Biochemist: The target is the cytoplasmic PAS domain of CitA from Geobacillus thermodenitrificans: GSPEEIGLLYQEKQAILEAIREGIVAINQEGTITMVNQTALKLLGYDNERNVLGTPILQLIPHSRLPEVIRTGQAEYDDEMVLGGETVIADRIPIKNKQGRVIGAVSTFRNK

The starting nanobody, numbered sequentially, is: EVQLQASGGGLVQPGGSLRLSCAASGIIISDAIMSWYRQAPGKQREVVATITRKGASYYQDSVEGRFTISRDMAKNTVYLQMNSLKPEDTAVYFCNALVFRGGPKNYWGQGTQVTVSS

Predicted structure:
Amino acid sequence: GSPEEIGLLYQEKQAILEAIREGIVAINQEGTITMVNQTALKLLGYDNERNVLGTPILQLIPHSRLPEVIRTGQAEYDDEMVLGGETVIADRIPIKNKQGRVIGAVSTFRNK
Amino acid sequence: EVQLQASGGGLVQPGGSLRLSCAASGIIISDAIMSWYRQAPGKQREVVATITRKGASYYQDSVEGRFTISRDMAKNTVYLQMNSLKPEDTAVYFCNALVFRGGPKNYWGQGTQVTVSS
């Protein structure tokens, strides 16, 4: 499918995840943000998802490990990191196509 | 019209310090995400530090604890204090402002050379 179709599928799934109050950020292979929810926006200090969609993740979070997850294809769970002056617990999951190739990655952020 | 003027680069010995400055006009820096990028010979441009509109600072792992991004609102200027400099920090450093009027838009300053001789 097109990038727009893939983005819509992630938004549908992300609506469910917003109900559980975790922060969510997703990137494509180029490291560009394709999805973000309101909880993640607040942790990063932003008001509106339109402010960050299309922006390289490393510009906003220079210590993000999402590009590493794309490179290795290996998920990371229960990793402590600092966002917005707070310690959060991050999970990072590669997004793979039908052939098993990594096409992106998603991170979730929750309070300790 | 947004303009960013970066300065403060130079030649320094390992372990030394430099302070880069980025004077902005045409924007108020608290309305933008301000970043310092660097590009070493043969490498891709990379972000080393970012300060958000609300003042939270984030750093690339390789500079965490050595570099500090800060702002002076009265001078509309962003700084990068670079301490404990290493030869690996040698690069052209660029100031960037990300502004969200009508969608995200990046403004770039001219580069300033930092050379750490070994």
């Amino acid at each position: 499918g097109s990038p727009e179709e893939i983005g819509l599928l992630y938004q549908e799934k992300q609506a469910i995840l917003e109900a559980i109050r975790e922060g969510i950020v997703a990137i494509n292979q180029e490291g560009t943000i394709t999805m973000v929810n309101q909880t993640a926006l607040k942790l990063l200090g932003y008001d509106n998802e339109r402010n960050v969609l299309g922006t390289p993740i490393l510009q906003l979070i220079p210590h993000s490990r999402l590009p590493e997850v794309i490179r290795t294809g290996q998920a990371e769970y229960d990793d402590e990191m600092v966002l917005g002056g707070e310690t959060v617990i991050a999970d990072r999951i590669p997004i793979k196509n039908k052939q098993g190739r990594v096409i992106g990655a998603v991170s979730t952020f929750r309070n300790k | 019209e947004v303009q960013l003027q970066a300065s403060g680069g130079g030649l320094v010995q390992p372990g030394g310090s430099l302070r880069l400055s980025c004077a902005a006009s045409g924007i108020i820096i608290s309305d933008a995400i301000m970043s310092w990028y660097r590009q070493a010979p043969g490498k891709q441009r990379e972000v080393v530090a970012t300060i958000t509109r609300k003042g939270a600072s984030y750093y690339q792992d390789s500079v965490e604890g050595r570099f500090t991004i800060s702002r002076d609102m009265a001078k509309n200027t962003v700084y990068l204090q670079m301490n404990s400099l290493k030869p690996e920090d040698t690069a052209v450093y660029f100031c960037n402002a990300l502004v969200f009027r009508g969608g995200p838009k990046n403004y770039w300053g001219q580069g300033t050379q930092v050379t750490v001789s070994s």

Structural biologist: All structures and binding outcomes here are computed predictions, not measurements.

Biochemist: What happens with binder mutations Thr50 to His, Thr52 to Ile and Phe100 to Leu?

Structural biologist: The predicted effect is strongly negative. In the starting design, our template, Thr50 in CDR2 hydrogen-bonds to target Gln59's backbone and rests against target Pro62. Thr52 meets target Tyr46, and Phe100 in CDR3 meets target Asn51. The variant cannot be placed reliably, perhaps because histidine crowds threonine's small site.

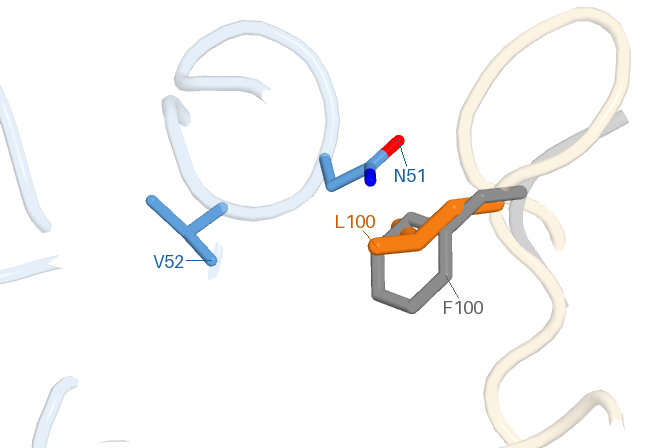
Phe100 to Leu on the template pose near target Asn51 and Val52, with the old side chain gray, the new orange and the target blue. In every panel, a dashed line is a polar contact in that particular model; some don't hold up in repeat predictions, and the text doesn't count them.

Biochemist: And Ser35 to Pro, Phe100 to Trp and Asn106 to Lys?

Structural biologist: The calculation heavily disfavors them, finding no dependable pose. The template's Ser35 in CDR1 only grazes target Gln59, while Asn106 in CDR3 hydrogen-bonds to it. Lysine may be too long for that bond, and proline could distort the binder's strand.

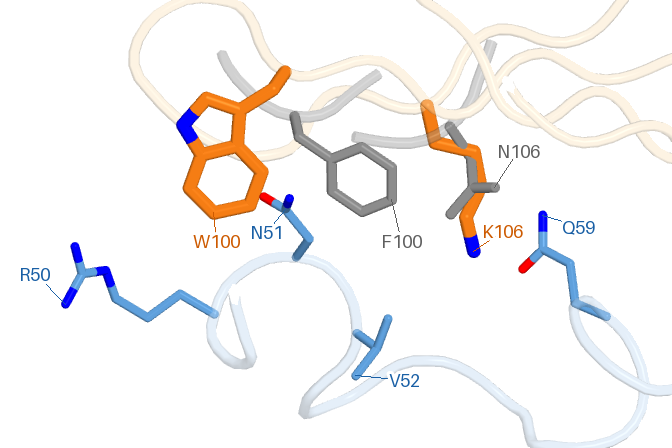
Phe100 to Trp and Asn106 to Lys on the template pose, near target Asn51 and Gln59.

Biochemist: How about Ile33 to Arg, Arg53 to Asn, Leu98 to Pro and Asn106 to Asp?

Structural biologist: These are strongly disfavored, leaving the binding mode uncertain. In the template, Ile33 lies against target Tyr46, Arg53 forms a salt bridge with target Asp47, and Leu98 brushes target Thr55, Gln59 and Leu60. Placing charge at hydrophobic position 33 is one possible cost.

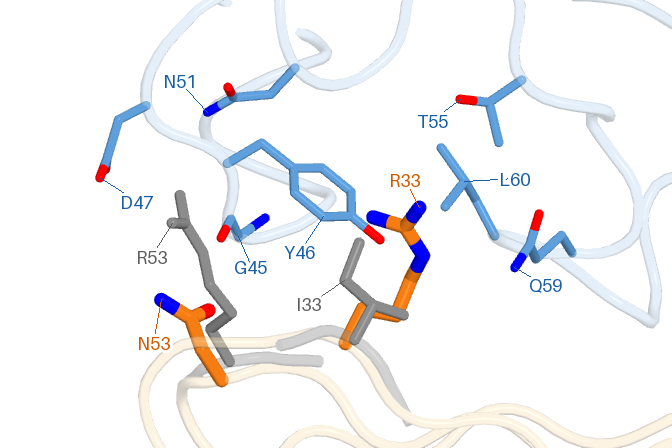
Ile33 to Arg and Arg53 to Asn on the template pose, near target Tyr46 and Asp47.

Biochemist: What about Ile33 to Leu, Ser35 to Pro, Tyr59 to Trp and Leu98 to Ile?

Structural biologist: The predicted effect is very negative. The binder's Tyr59 only skims target Pro62 and His63, and no reliable new pose emerges. The swaps at 33 and 98 are conservative, so I suspect the proline, though it isn't isolated.

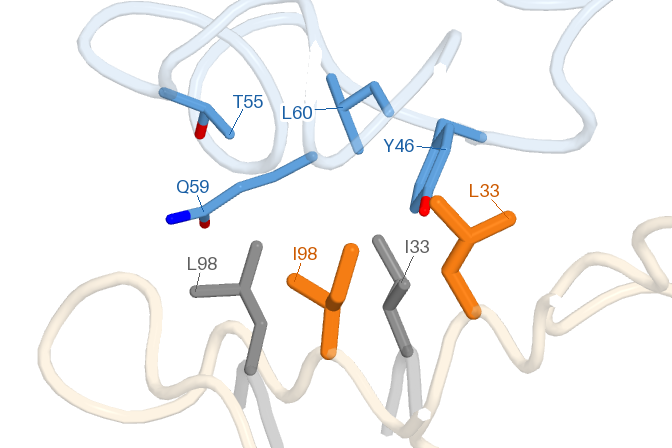
Ile33 to Leu and Leu98 to Ile, with target Tyr46, Thr55, Gln59 and Leu60.

Biochemist: Suppose we take Ser35 to Asp, Thr50 to Arg and Pro104 to Arg?

Structural biologist: That is sharply disfavored, with no convincing placement. The template's Pro104 sits lightly by target Arg50, Asn51 and Thr55, so arginine there might meet like charge. Binder positions 35 and 50 may also lack room for charged groups beside target Gln59.

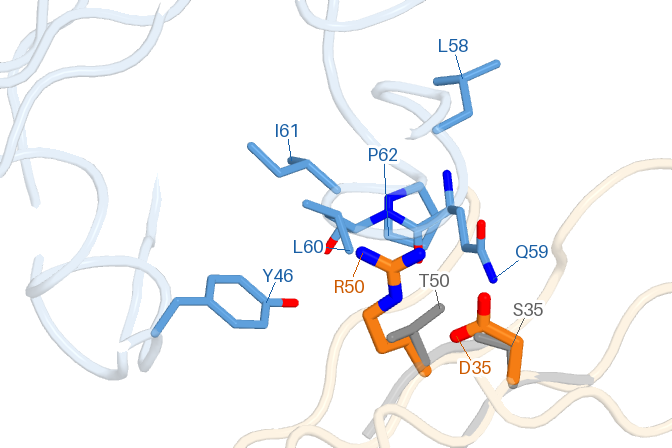
Thr50 to Arg and Ser35 to Asp on the template pose, near target Gln59 and Pro62.

Biochemist: And Asn96 to Asp with Asn106 to Ser?

Structural biologist: The predicted effect is severely negative, and the pose is unresolved. Both CDR3 asparagines hydrogen-bond to target Gln59 in the template. Aspartate lacks their donor group and serine is shorter, so the pair probably disrupts that network.

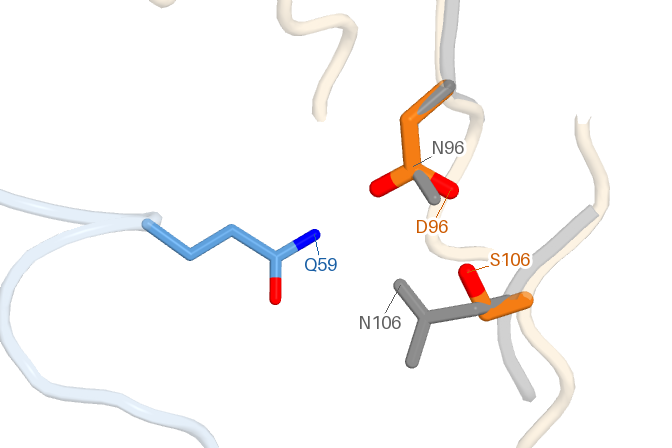
Asn96 to Asp and Asn106 to Ser on the template pose, beside target Gln59.

Biochemist: What of Thr50 to Val, Lys54 to Tyr and Tyr58 to Trp?

Structural biologist: They are heavily disfavored, yielding no trustworthy complex. Valine lacks Thr50's hydroxyl, and tyrosine cannot replace Lys54's salt bridge to target Asp47. The binder's Tyr58 nestles against target Pro62, His63 and Leu83 and hydrogen-bonds to target Gly84's backbone, a fit tryptophan may spoil.

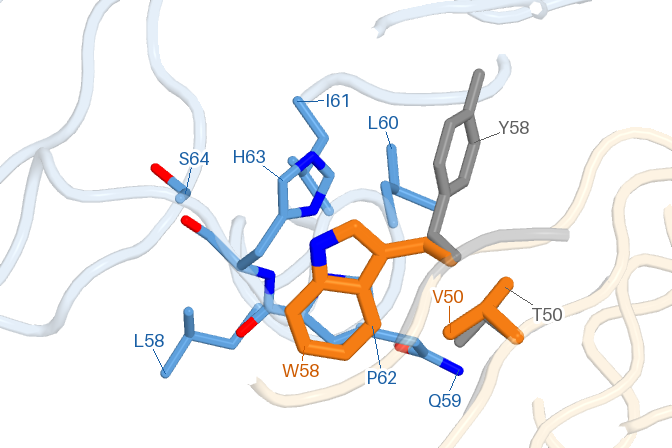
Tyr58 to Trp and Thr50 to Val on the template pose, near target Gln59, Pro62 and His63.

Biochemist: How do Lys54 to Leu and Asn96 to Thr fare?

Structural biologist: The calculation strongly disfavors them and settles on no pose. Leucine removes the charge facing target Asp47, and threonine may not reach target Gln59. Either could be responsible.

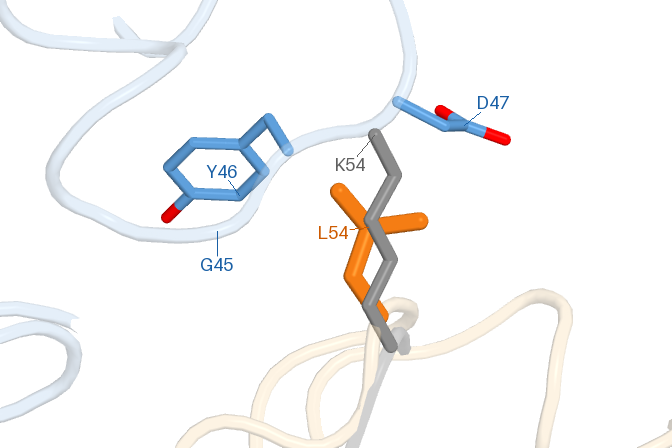
Lys54 to Leu, with target Gly45, Tyr46 and Asp47.

Biochemist: And Val99 to Ile with Phe100 to Gly?

Structural biologist: The predicted effect is positive, and this becomes the template. Binder position 99 has no lasting target contact before or after, while Gly100 only brushes target Arg50 and Asn51, giving up phenylalanine's packing. The contacts don't explain the gain.

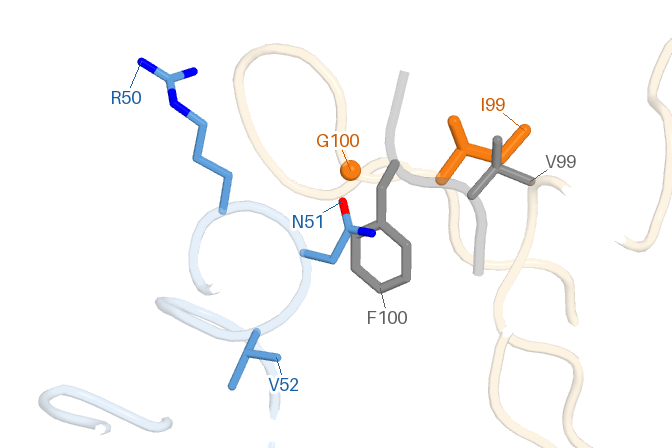
Phe100 to Gly and Val99 to Ile, near target Arg50, Asn51 and Val52.

Biochemist: What about Arg53 to Thr, Tyr58 to Trp and Tyr59 to Phe?

Structural biologist: These are strongly disfavored, with no reliable pose. Threonine cannot keep the salt bridge to target Asp47. In this template, Tyr58 also lies against target Leu44 and hydrogen-bonds to its backbone, so tryptophan may again be a poor fit.

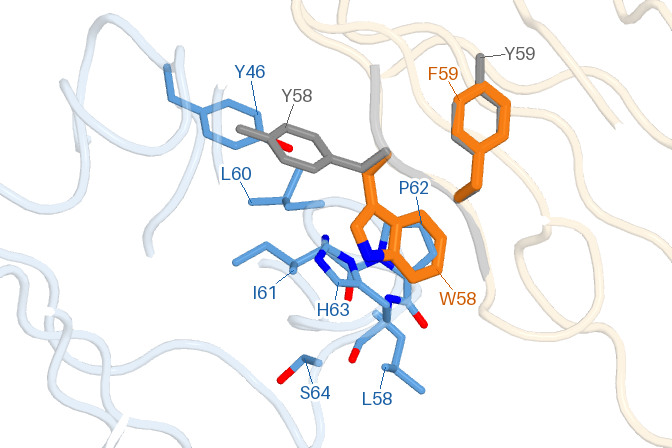
Tyr58 to Trp and Tyr59 to Phe on the template pose, near target Pro62 and His63.

Biochemist: Now Thr52 to His, Arg53 to Pro and Gly100 to Phe?

Structural biologist: The calculation favors this variant, making it the template. Where Thr52 simply leaned on target Tyr46, His52 lies against target Tyr46 and Leu60, hydrogen-bonding to the former and to the latter's backbone. Pro53 trades the salt bridge for contact with target Tyr46, and the restored Phe100 covers target Arg50, Asn51 and Val52.

These additions plausibly outweigh the losses, which include binder Tyr37's packing against target Gln59 and binder Tyr58's bond to target Leu44.

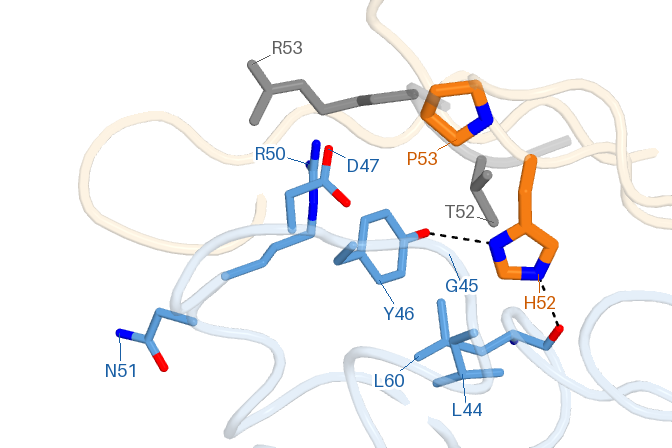
Thr52 to His and Arg53 to Pro, with target Tyr46, Asp47 and Leu60.

Biochemist: And Ile28 to Ala, Ile33 to Thr, His52 to Thr and Tyr58 to Phe?

Structural biologist: The predicted effect is negative. Binder position 28 stays out of contact. Thr33 hydrogen-bonds to target Tyr46, but neither it nor Thr52 retains packing with target Leu60, and histidine's hydrogen bonds vanish. Phe58 still packs well but lacks the hydroxyl for target Gly84's backbone. New contacts, from binder Lys54 to target Gly45 and binder Tyr59 to target His63, apparently don't compensate.

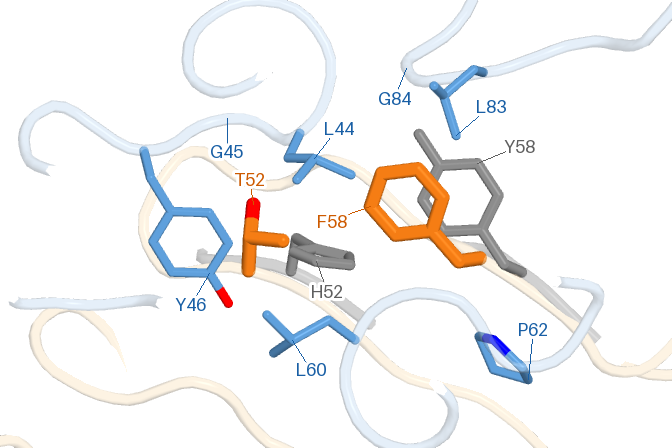
Tyr58 to Phe and His52 to Thr, with target Tyr46, Leu60, Pro62 and Gly84.

Biochemist: What about Ile28 to Ala, Ile33 to Leu, Ser57 to Ala and Lys105 to Val?

Structural biologist: This set is favored and becomes the template. Ile33 touched target Tyr46 and Leu60; Leu33 instead meets target Gln59 and Leu60, and the binder's framework Tyr37 regains its packing against that glutamine. A snugger fit there may help, but the other mutations, though lacking steady contacts, could contribute.

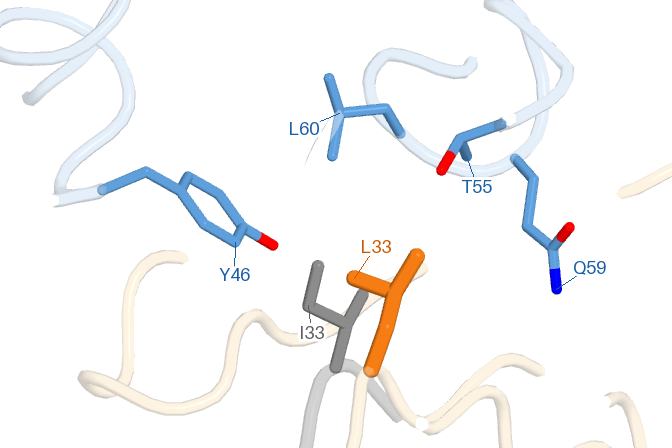
Ile33 to Leu, with target Tyr46, Gln59 and Leu60.

Biochemist: How about Leu33 to Thr, Pro53 to Gln and Tyr58 to Gly?

Structural biologist: The predicted effect is negative. Thr33 exchanges leucine's packing for a hydrogen bond to target Tyr46, which Gln53 hardly reaches. Gly58 keeps only a faint touch on target Pro62. Binder Ala56 gains contact with target Gly84, but binder Leu98 leaves target Thr55. Lost packing likely dominates.

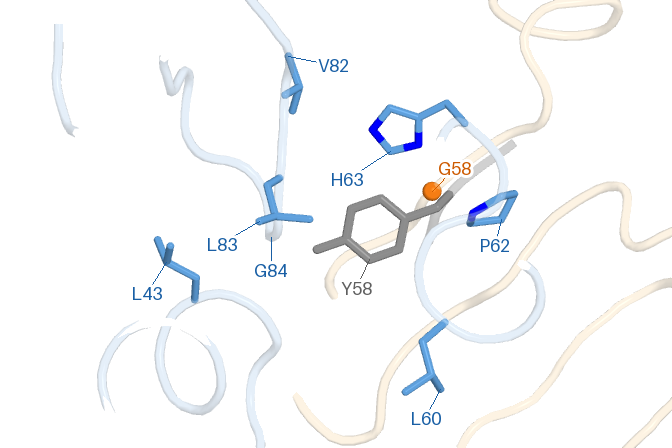
Tyr58 to Gly, with target Pro62, His63, Leu83 and Gly84.

Biochemist: And His52 to Val with Pro53 to Val?

Structural biologist: They are heavily disfavored, and no dependable pose remains. Both template residues rest on target Tyr46. Valine's side chain cannot reproduce histidine's bond to target Leu60's backbone, and losing proline may loosen CDR2.

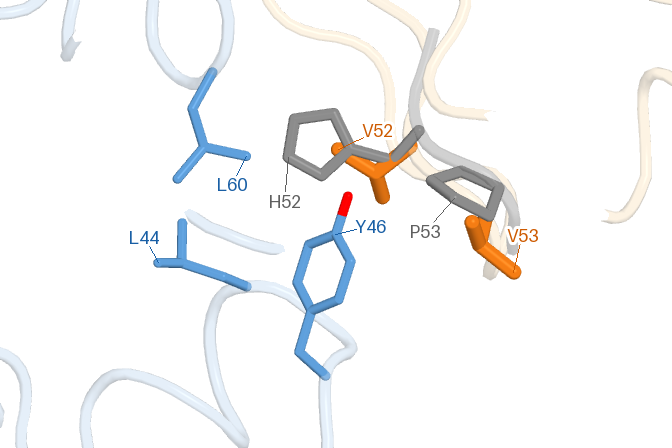
His52 to Val and Pro53 to Val, near target Tyr46 and Leu60.

Biochemist: What of Leu33 to Lys and Tyr58 to Val?

Structural biologist: The predicted effect is strongly negative, with placement uncertain. Lysine brings charge toward hydrophobic target Leu60, while valine is probably too small to span target Pro62, His63 and Leu83.

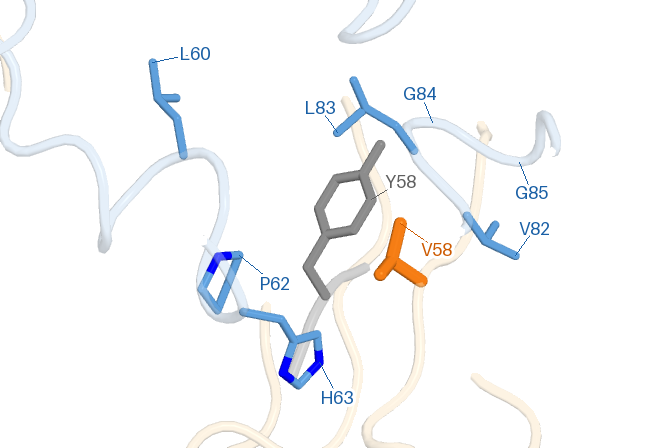
Tyr58 to Val, with target Pro62, His63 and Leu83.

Biochemist: And Thr50 to Asp, Leu98 to Pro and Asn106 to Thr?

Structural biologist: The calculation sharply disfavors them and finds no credible pose. All three template residues contact target Gln59, with Leu98 also lying against target Thr55. Aspartate may bury a charge, proline may bend CDR3, and threonine may be too short.

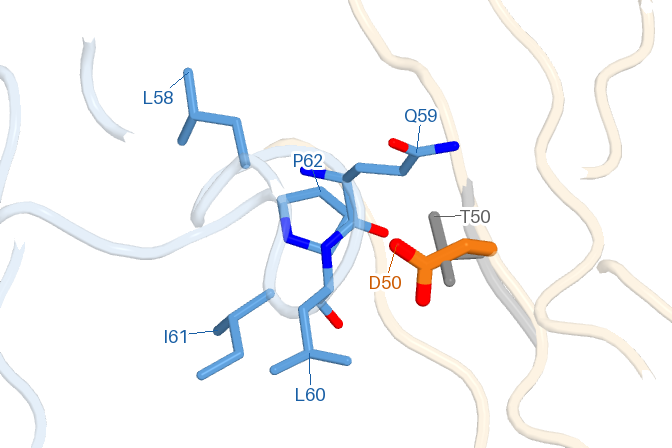
Thr50 to Asp on the template pose, near target Gln59 and Pro62.

Biochemist: What about Leu98 to Val and Asn106 to Leu?

Structural biologist: The predicted effect is very negative. The shorter Val98 loses target Thr55, Leu106 cannot make asparagine's hydrogen bond, and both merely graze target Gln59. Binder Thr50 gains packing there, but binder Phe100 loses target Arg50. CDR3's hold on the glutamine seems important.

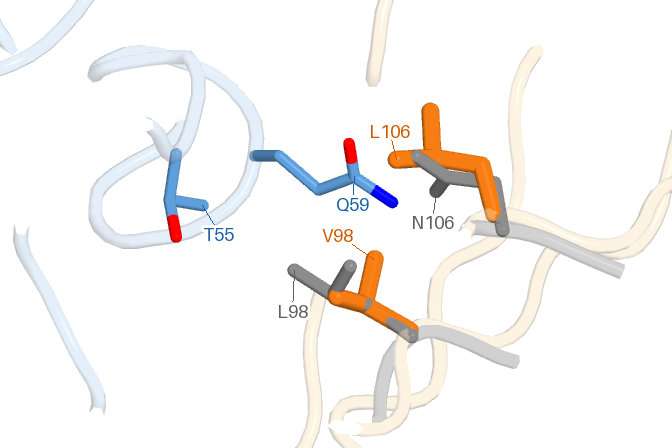
Leu98 to Val and Asn106 to Leu, with target Thr55 and Gln59.

Biochemist: Which design comes out best overall?

Structural biologist: The template carrying Ala28, Leu33, His52, Pro53, Ala57, Ile99 and Val105, strongly favored over the start and with a confidently predicted interface: EVQLQASGGGLVQPGGSLRLSCAASGIAISDALMSWYRQAPGKQREVVATIHPKGAAYYQDSVEGRFTISRDMAKNTVYLQMNSLKPEDTAVYFCNALIFRGGPVNYWGQGTQVTVSS

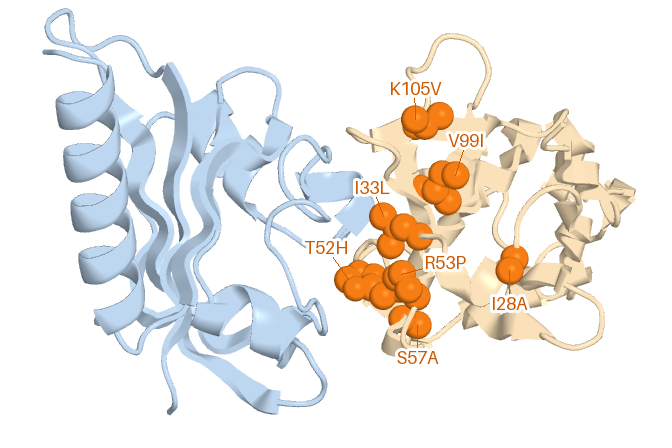
The final complex, with the target pale blue, the binder pale orange and side chains differing from the start as orange spheres.

Biochemist: So what does this target want from a binder?

Structural biologist: The predictions favor surrounding target Gln59 with neutral hydrogen-bonding partners, Tyr37, Thr50, Asn96 and Asn106, backed by hydrophobic Leu33 and Leu98. They favor His52 and Pro53 against target Tyr46, with the histidine also bonding to target Leu60's backbone, and positive Lys54 facing target Asp47.

Binder Tyr58 supplies a ring for target Pro62, His63 and Leu83 and a hydroxyl for target Gly84. Binder Val47 adds packing against target Leu58 and Pro62, as Phe100 does around target Asn51 and Pro104 at target Gly54.

Because the mutations come in groups, individual blame is uncertain. Still, the predictions argue against charged or polar residues at binder position 33, proline at 35 or 98, and replacing Thr50, Lys54, Tyr58, Asn96 or Asn106.